Scientist: The target is a dienelactone hydrolase domain-containing protein from leotiomyceta: MSSPQKVTFLSRNYKIAGHFYPPVAGSPDRSGAAIVIAHPWTSIKEQSPANYARMLTQAGFTCLTYDAAYQGESEGEPRDLEDPYQRVEDIKCAVTYLVSRKDVDSEKIGVLGICAAGGYAPFAAQTDLRIKACATSAAVCAGVMARRGFDKDSSNLDILKTQLEAAGKDRNSDVGGEKVPIVHMLPEKPEDAPAQFPDSFRDLMNYYRTPRAFHPRATNTCLPRSWDIMGNFDAFVHIDMISPRPLLMITGTKAATKWFSEDAVAKAKEPKELYVVDGLTHADLYDKVNDAGAKCVEFFARSL

The starting minibinder has 67 residues: LKALEKLVDDLDPEDYTEKYTVGLPFIMMEAYKNAKSEEEKKEVVRLYKISIEKVFKNHQKLEKKKQ

Computed backbone of the complex, before any changes:
């Protein structure tokens, strides 16, 4: 396969831009098993999801990647809104699209969520029984991140309150209030990072803002009102509802976000697995996918 | 804390560039995590509010210049 097929599907009233990856010619026969792959916060379907899709299709799986509503090539206004509930809906609508295809077996659909979508995918799987197996890589719960940051022992509630004040101003600009600038998440260039920029986020900067993964449609921006949607979201509080459908959560020994996967797996019920790749950071799981991708192949082969 | 004060002081509405506002949420979250007292935590929050206000003023000036 040289390139994926461009497809669209609806999520509510938004046209979602997707890439459909058929199995590689000569790959194992998976009888129409297919996997929805959801991208990280501020990412797009061409970044980390494509890396996992290539590994999975070489193993005979069908894959669908897509841009979330409000982002990338997908419809939705205002742009660069991170709405966890819409991200979950997009996953469920991606499953519906796969069900509509004659080359997909509707009883063999799984989901892989990366980073923030490692929260959204298990959230969707809790109540969408069409998802037969759920995997994550470098999972983050957007709501826990908003309330605590990436450090499980921190409380960020005063910082979050300041962000919620900005979110309110952003909403009021719709009706004549002062306009609010969009948030730029990472330094545009590594050399522009101020000395105060935290090491725990330099990992992501070195991924998104360098030739490693830079893409013009990964805008590095997020609307301020996103914080009042994320602020009370909780991806994992009911993760036990996935059982008896299998759950795999993949992280790395050097990932700042490892504890999200550890806590989520602790709350889950069997069958469940925490898989930790030695030596990998959070962003390494986006493009150093040999071990994690092979683990995804093994998991979906036995589960779908 | 002193480096954070300098960063916020260097946010100038007349000379605003995106590099000075990029990563502010992560910078403030890290500073808050590393604060040694409740008084330092309050100072981080105060500096964050000042930085947001300076970014708002620069945005308003840029919008007026486009008119």
């Amino acid at each position: 396969m040289s390139s994926p097929q461009k497809v669209t599907f609806l999520s509510r009233n938004y046209k979602i831009a997707g890439h459909f990856y058929p199995p590689v010619a000569g790959s194992p026969d998976r009888s129409g098993a297919a996997i929805v792959i959801a991208h990280p916060w501020t990412s797009i379907k061409e970044q980390s999801p494509a890396n996992y899709a290539r590994m999975l299709t070489q193993a005979g799986f069908t894959c669908l990647t897509y841009d979330a509503a409000y982002q990338g090539e997908s419809e939705g206004e205002p742009r660069d809104l991170e709405d966890p509930y819409q991200r979950v809906e997009d996953i469920k609508c991606a499953v519906t699209y796969l069900v509509s295809r004659k080359d997909v077996d509707s009883e063999k659909i799984g989901v892989l969520g990366i980073c923030a979508a490692g929260g959204y995918a298990p959230f969707a799987a809790q109540t969408d029984l069409r998802i037969k197996a759920c995997a994550t890589s470098a999972a983050v719960c957007a709501g826990v991140m908003a309330r605590r940051g990436f450090d499980k022992d921190s409380s960020n509630l005063d910082i979050l309150k300041t962000q919620l004040e900005a979110a309110g101003k952003d909403r009021n600009s719709d009706v004549g209030g002062e306009k609010v600038p969009i948030v730029h998440m990472l330094p545009e260039k590594p050399e522009d990072a101020p000395a105060q920029f935290p090491d725990s986020f330099r990992d992501l900067m070195n991924y998104y803002r360098t030739p490693r993964a830079f893409h013009p449609r990964a805008t590095n921006t997020c609307l301020p009102r996103s914080w009042d949607i994320m602020g009370n979201f909780d991806a994992f509080v009911h993760i036990d509802m996935i059982s008896p459908r299998p759950l795999l959560m993949i992280t790395g020994t050097k990932a700042a976000t490892k504890w999200f996967s550890e806590d989520a797996v602790a709350k889950a019920k069997e069958p469940k697995e925490l898989y930790v790749v030695d030596g990998l950071t959070h962003a390494d799981l986006y493009d150093k996918v040999n071990d994690a991708g092979a683990k995804c192949v093994e998991f979906f082969a036995r589960s779908l | 804390l002193k480096a954070l004060e300098k960063l916020v002081d260097d946010l100038d509405p007349e000379d605003y560039t995106e590099k000075y506002t990029v990563g502010l949420p992560f910078i403030m979250m890290e500073a808050y995590k590393n604060a040694k007292s409740e008084e330092e935590k309050k100072e981080v929050v105060r500096l964050y509010k000042i930085s947001i206000e300076k970014v708002f003023k620069n945005h308003q000036k840029l919008e007026k210049k486009k008119q």

Where does it sit?

Colleague: Its helix 2 lies against target M185 and Q196 to F201, while the preceding loop runs beside target H184. Helix 3 spans target residues from D158 to P181. The structures are computed, and every effect on binding is a judgment from modelling, with nothing measured.

Scientist: Binder L7, in helix 1, grazes target P194 and Q196. What does L7->Q do?

Colleague: It ties in silico, so the start remains the incumbent. Q7 rests on P194, but binder A3 loses its hydrogen bond to Q196, perhaps an even trade.

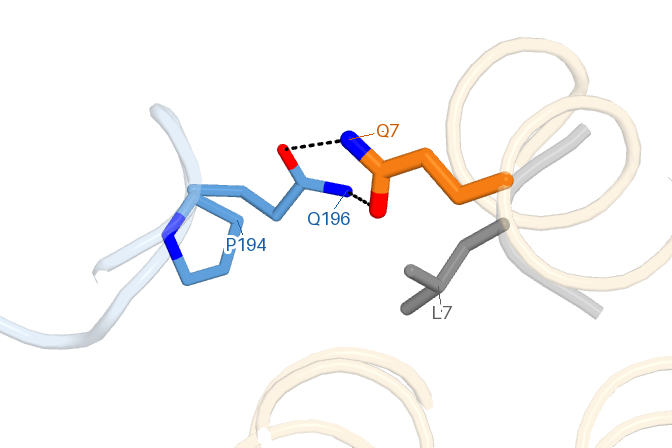
L7->Q beside target P194 and Q196, with the old side chain gray, the new orange and target residues blue. The close-ups each come from a single predicted structure, whose polar contacts are dashed; the text follows the consensus of the predictions, so the two can differ.

Scientist: What about G23->M with Y48->M? Loop residue G23 shares a backbone hydrogen bond with target H184, and Y48 in helix 3 meets target I159, T162 and Q163.

Colleague: The calculation strongly disfavors the pair. No reliable bound arrangement emerges. Crowding the loop or losing the aromatic ring could be responsible.

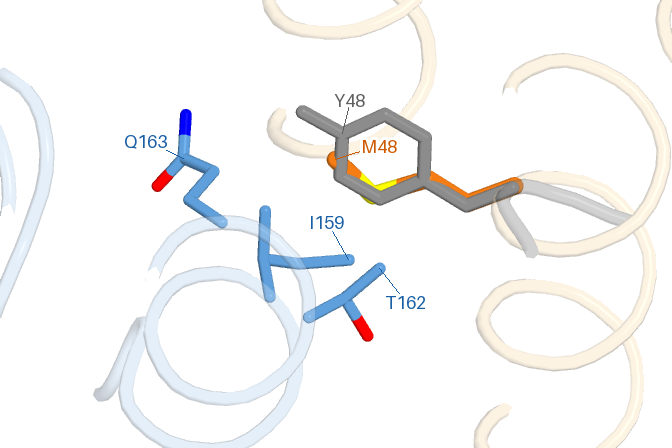
Y48->M with target I159, T162 and Q163.

Scientist: In helix 3, H59 touches target P181. And H59->F?

Colleague: It is predicted to improve binding and becomes the incumbent. F59 covers target K179, V180 and P181, a stretch whose hydrocarbon surfaces probably suit a larger, nonpolar ring.

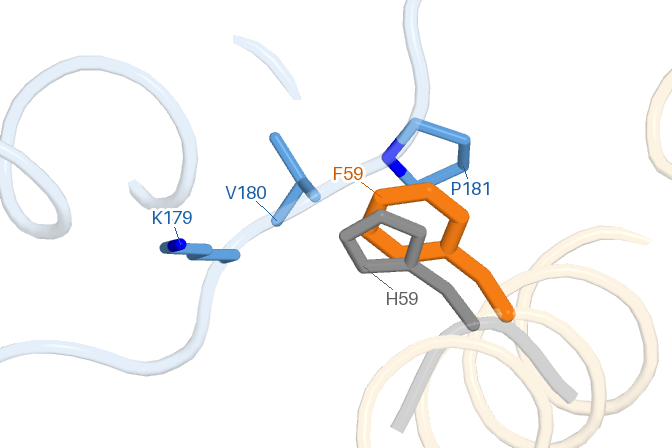
H59->F with target K179, V180 and P181.

Scientist: The loop's V22 now just brushes target P187. How does V22->E fare?

Colleague: It outperforms the incumbent in silico and is kept. E22 lies against target P187 and E188 and hydrogen-bonds to the E188 backbone, which may outweigh bringing two negative charges close.

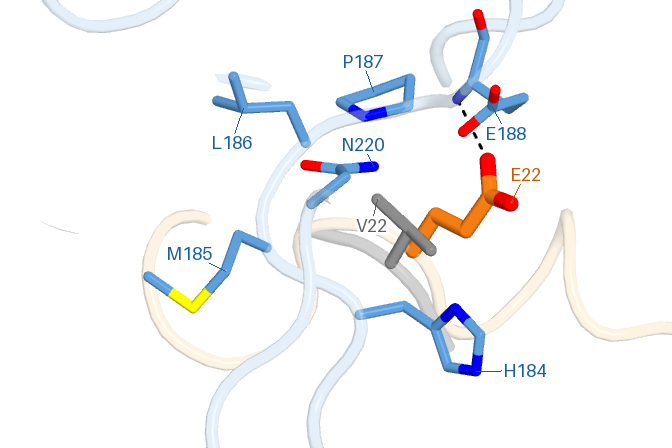
V22->E beside target H184 through E188.

Scientist: I27 in helix 2 contacts target P194, Q196 and F197. What happens with I27->S?

Colleague: It is predicted to impair binding severely. The binder can no longer be placed with confidence, plausibly because small, polar serine leaves a hydrophobic patch unfilled.

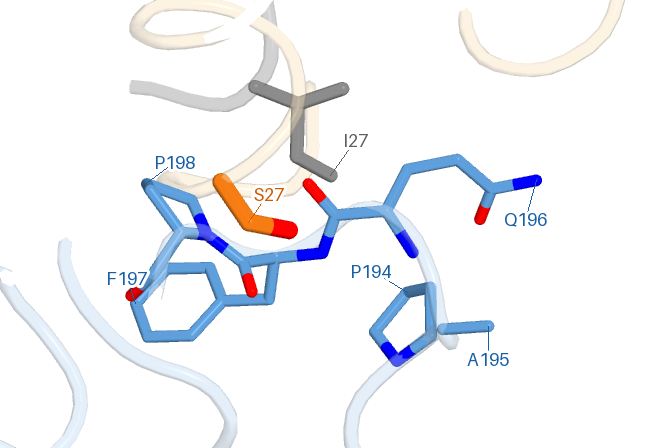
I27->S, laid onto the earlier design's pose, with target P194 through P198.

Scientist: Take V55->I and F59->S in helix 3. V55 skims target P181, and F59 covers K179 to P181.

Colleague: This variant underperforms in silico. Both new residues touch P181, but position 59 releases K179 and V180. Losing the ring is the likely cost, though neither change is isolated.

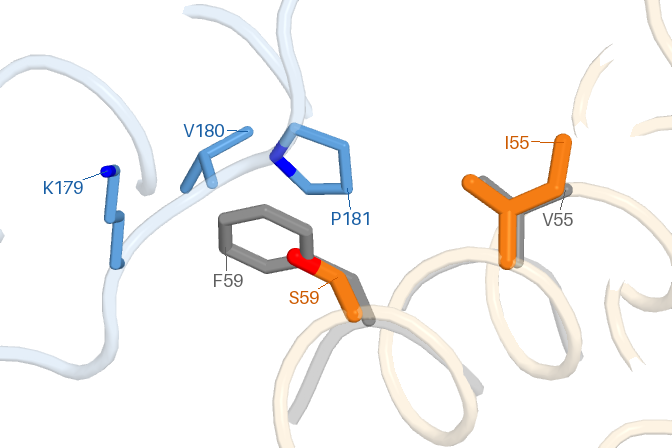
F59->S and V55->I with target K179, V180 and P181.

Scientist: And A3->I with L7->I in helix 1? A3 touches target Q196 and makes a backbone hydrogen bond to it, while L7 rests on P194.

Colleague: The pair is disfavored by the calculation. Both isoleucines meet Q196, but that bond and position 7's P194 contact disappear. Branching near the backbone may fit poorly here.

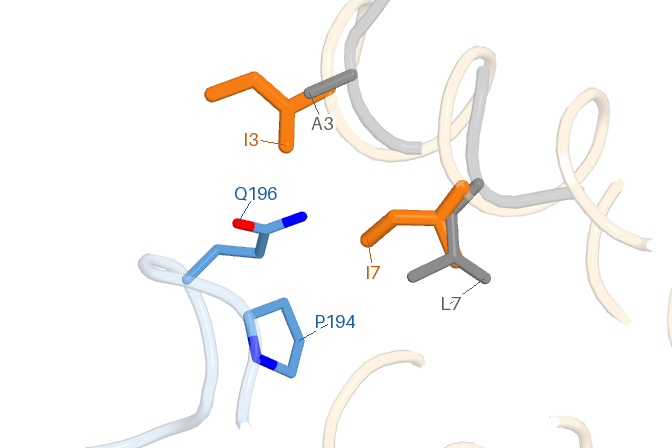
L7->I and A3->I with target P194 and Q196.

Scientist: L4 lightly touches target Q196, and F56 in helix 3 sits against A166, K169, V180 and P181. What of L4->I plus F56->W?

Colleague: Together they are predicted to impair binding. I4 settles against Q196 and W56 keeps the same partners, while binder L7 and I27 leave target P194. Either change might nudge the binder out of position.

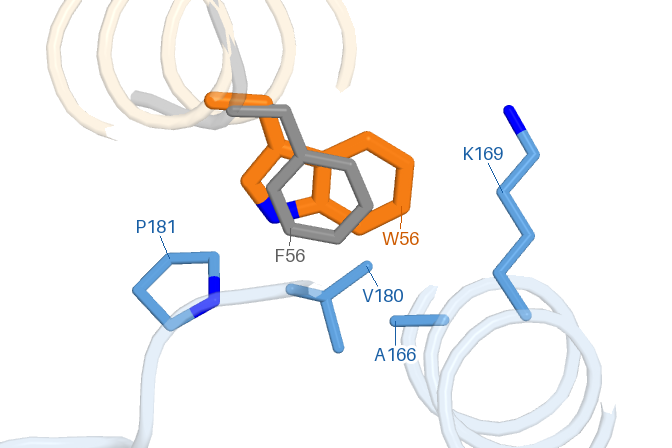
F56->W with target A166, K169, V180 and P181.

Scientist: How about A3->P with Y20->Q? A3 has its bond to target Q196, and the loop's Y20 has no consistent target partner.

Colleague: The calculation strongly favors this variant, and both changes join the incumbent. P3 keeps the bond, and Q20 still lacks a steady partner. Binder Y16 now reaches target P181, and binder T21 meets P181 and V183. Proline may steady the start of helix 1, or Q20 may let the loop settle; the credit cannot be divided.

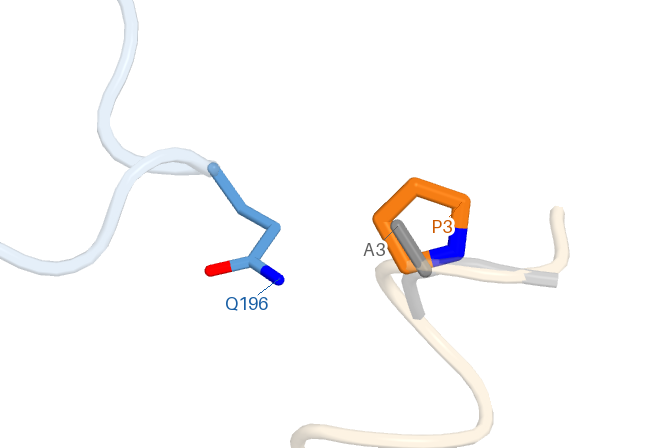
A3->P with target Q196.

Scientist: T21 also hydrogen-bonds to the target H184 backbone, and L7 touches P194 and Q196. What follows from L7->I with T21->P?

Colleague: The variant underperforms badly in silico. I7 retains only Q196, and P21 merely grazes H184. Proline lacks threonine's hydroxyl and backbone NH, which could unfasten the loop, although I7 may contribute.

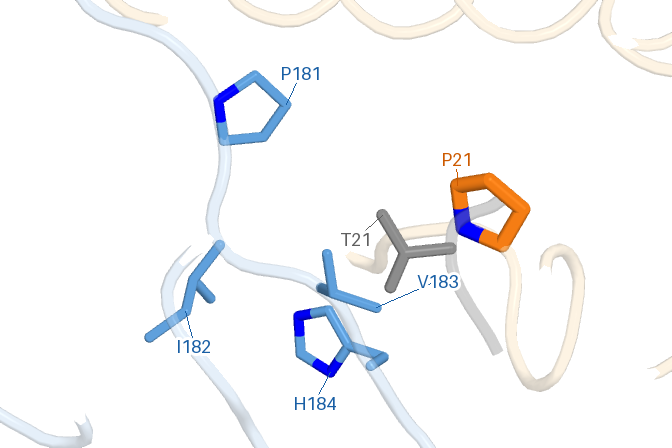
T21->P with target P181 through H184.

Scientist: E22 contacts target P187 and E188, bonding to the latter's backbone. What does E22->D give?

Colleague: It is disfavored by the calculation. D22 keeps those contacts, but its charge sits close to E188, and binder T21 leaves target P181 and V183. The shorter side chain may tug the loop.

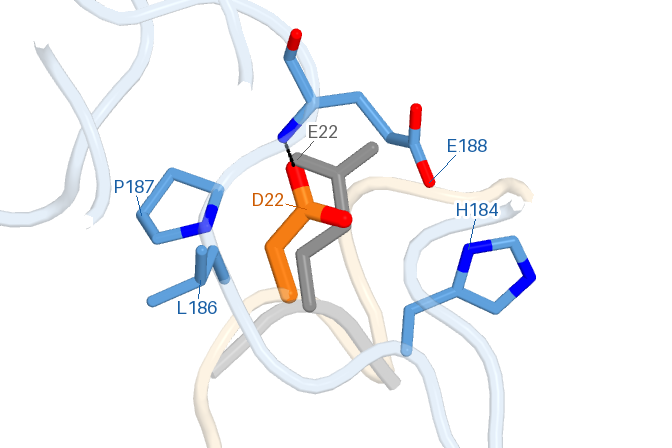
E22->D with target H184, L186, P187 and E188.

Scientist: Consider T21->V with F26->Y. T21 holds target P181, V183 and H184. F26 in helix 2 nestles among target W41, F150, M185, L186, F197, P198 and F201.

Colleague: The pair is predicted to impair binding greatly. V21 only skims H184, without the hydrogen bond, and Y26 loses target W41 and F150. Removing the loop's hydroxyl or putting one into a greasy pocket could each be costly.

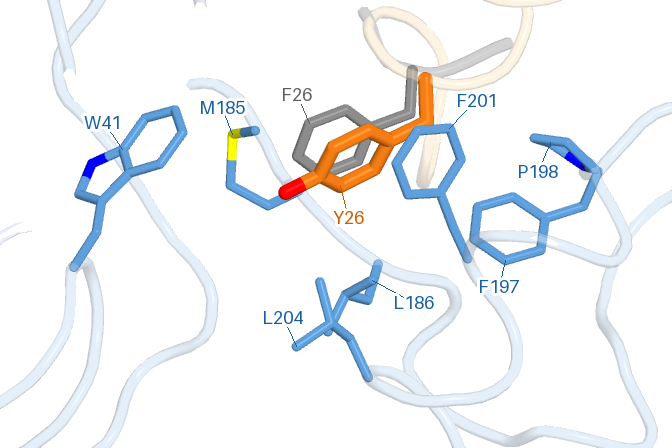
F26->Y with target W41, M185, L186, F197, P198 and F201.

Scientist: The loop's Y16 leans on target P181. And Y16->F?

Colleague: It underperforms by a wide margin in silico. F16 has no lasting target contact, and binder T21 loses both its packing and its bond to H184. The tyrosine hydroxyl may help organize the loop.

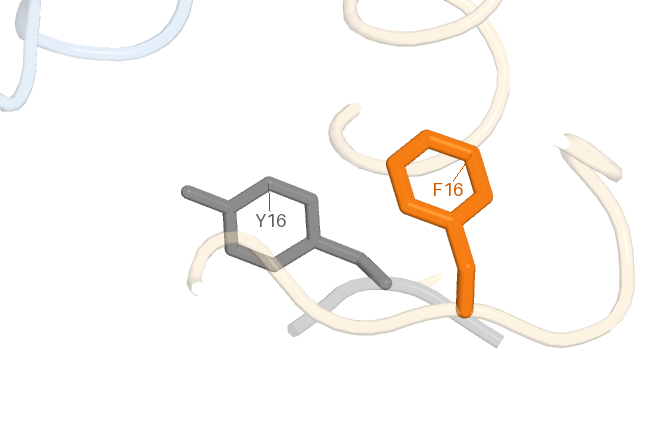
Y16->F, with the old binder laid onto the new pose and no target residue close enough to draw.

Scientist: What if E22->I replaces the glutamate beside target P187 and E188?

Colleague: That is strongly disfavored by the calculation. I22 moves to target P194, and binder T21 loses its H184 bond. A nonpolar side chain cannot hydrogen-bond to E188, which probably unsettles the loop.

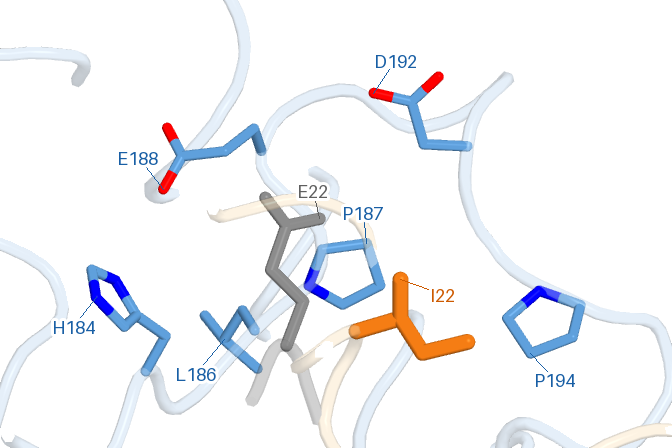
E22->I with target P187, E188, D192 and P194.

Scientist: And E22->Q, at that same contact with P187 and E188?

Colleague: It is predicted to impair binding sharply. Q22 keeps both partners and the hydrogen bond, so its own contacts don't explain the drop. Binder T21 and P25 lose packing, and a charged carboxylate may simply be the stronger acceptor for the target backbone.

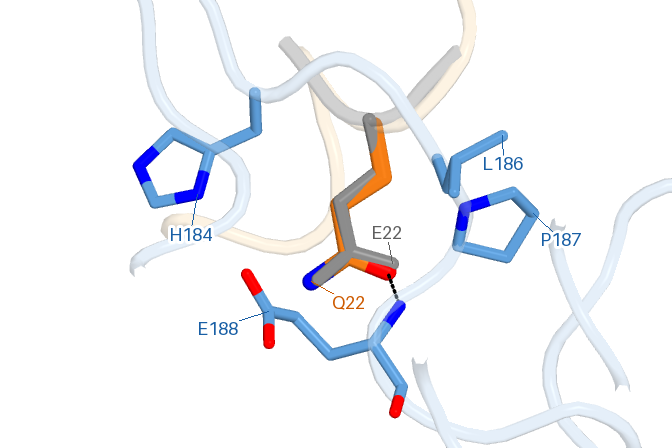
E22->Q with target H184, L186, P187 and E188.

Scientist: Which design comes out best overall?

Colleague: The one carrying A3->P, Y20->Q, V22->E and H59->F, which far outperforms the start in silico and has a confidently predicted interface: LKPLEKLVDDLDPEDYTEKQTEGLPFIMMEAYKNAKSEEEKKEVVRLYKISIEKVFKNFQKLEKKKQ

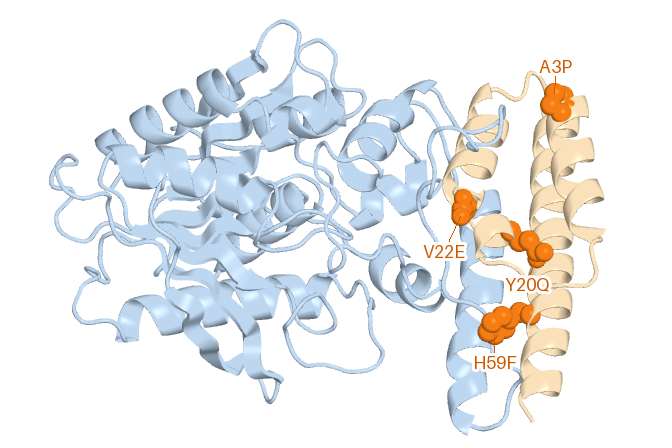
The final complex, with the target pale blue, the binder pale orange and side chains differing from the start as orange spheres.

Scientist: So what does this target want from a binder?

Colleague: The predictions favor a hydrophobic center, with binder F26 in the pocket around target M185 and F197, and I27 alongside. They favor phenylalanine at binder position 59 over target K179 to P181, flanked by binder F56. In the binder loop they favor Y16 with its hydroxyl, T21 and G23 bonded to the target H184 backbone, and glutamate's charge and length at position 22. Binder P3 and Q20 are supported only as a pair.

The calculations argue against serine at 27, phenylalanine at 16, and shorter, neutral or nonpolar replacements for E22. From paired changes, they also suggest avoiding isoleucine at 7, proline or valine at 21, methionine at 23 and 48, tyrosine at 26, tryptophan at 56 and serine at 59.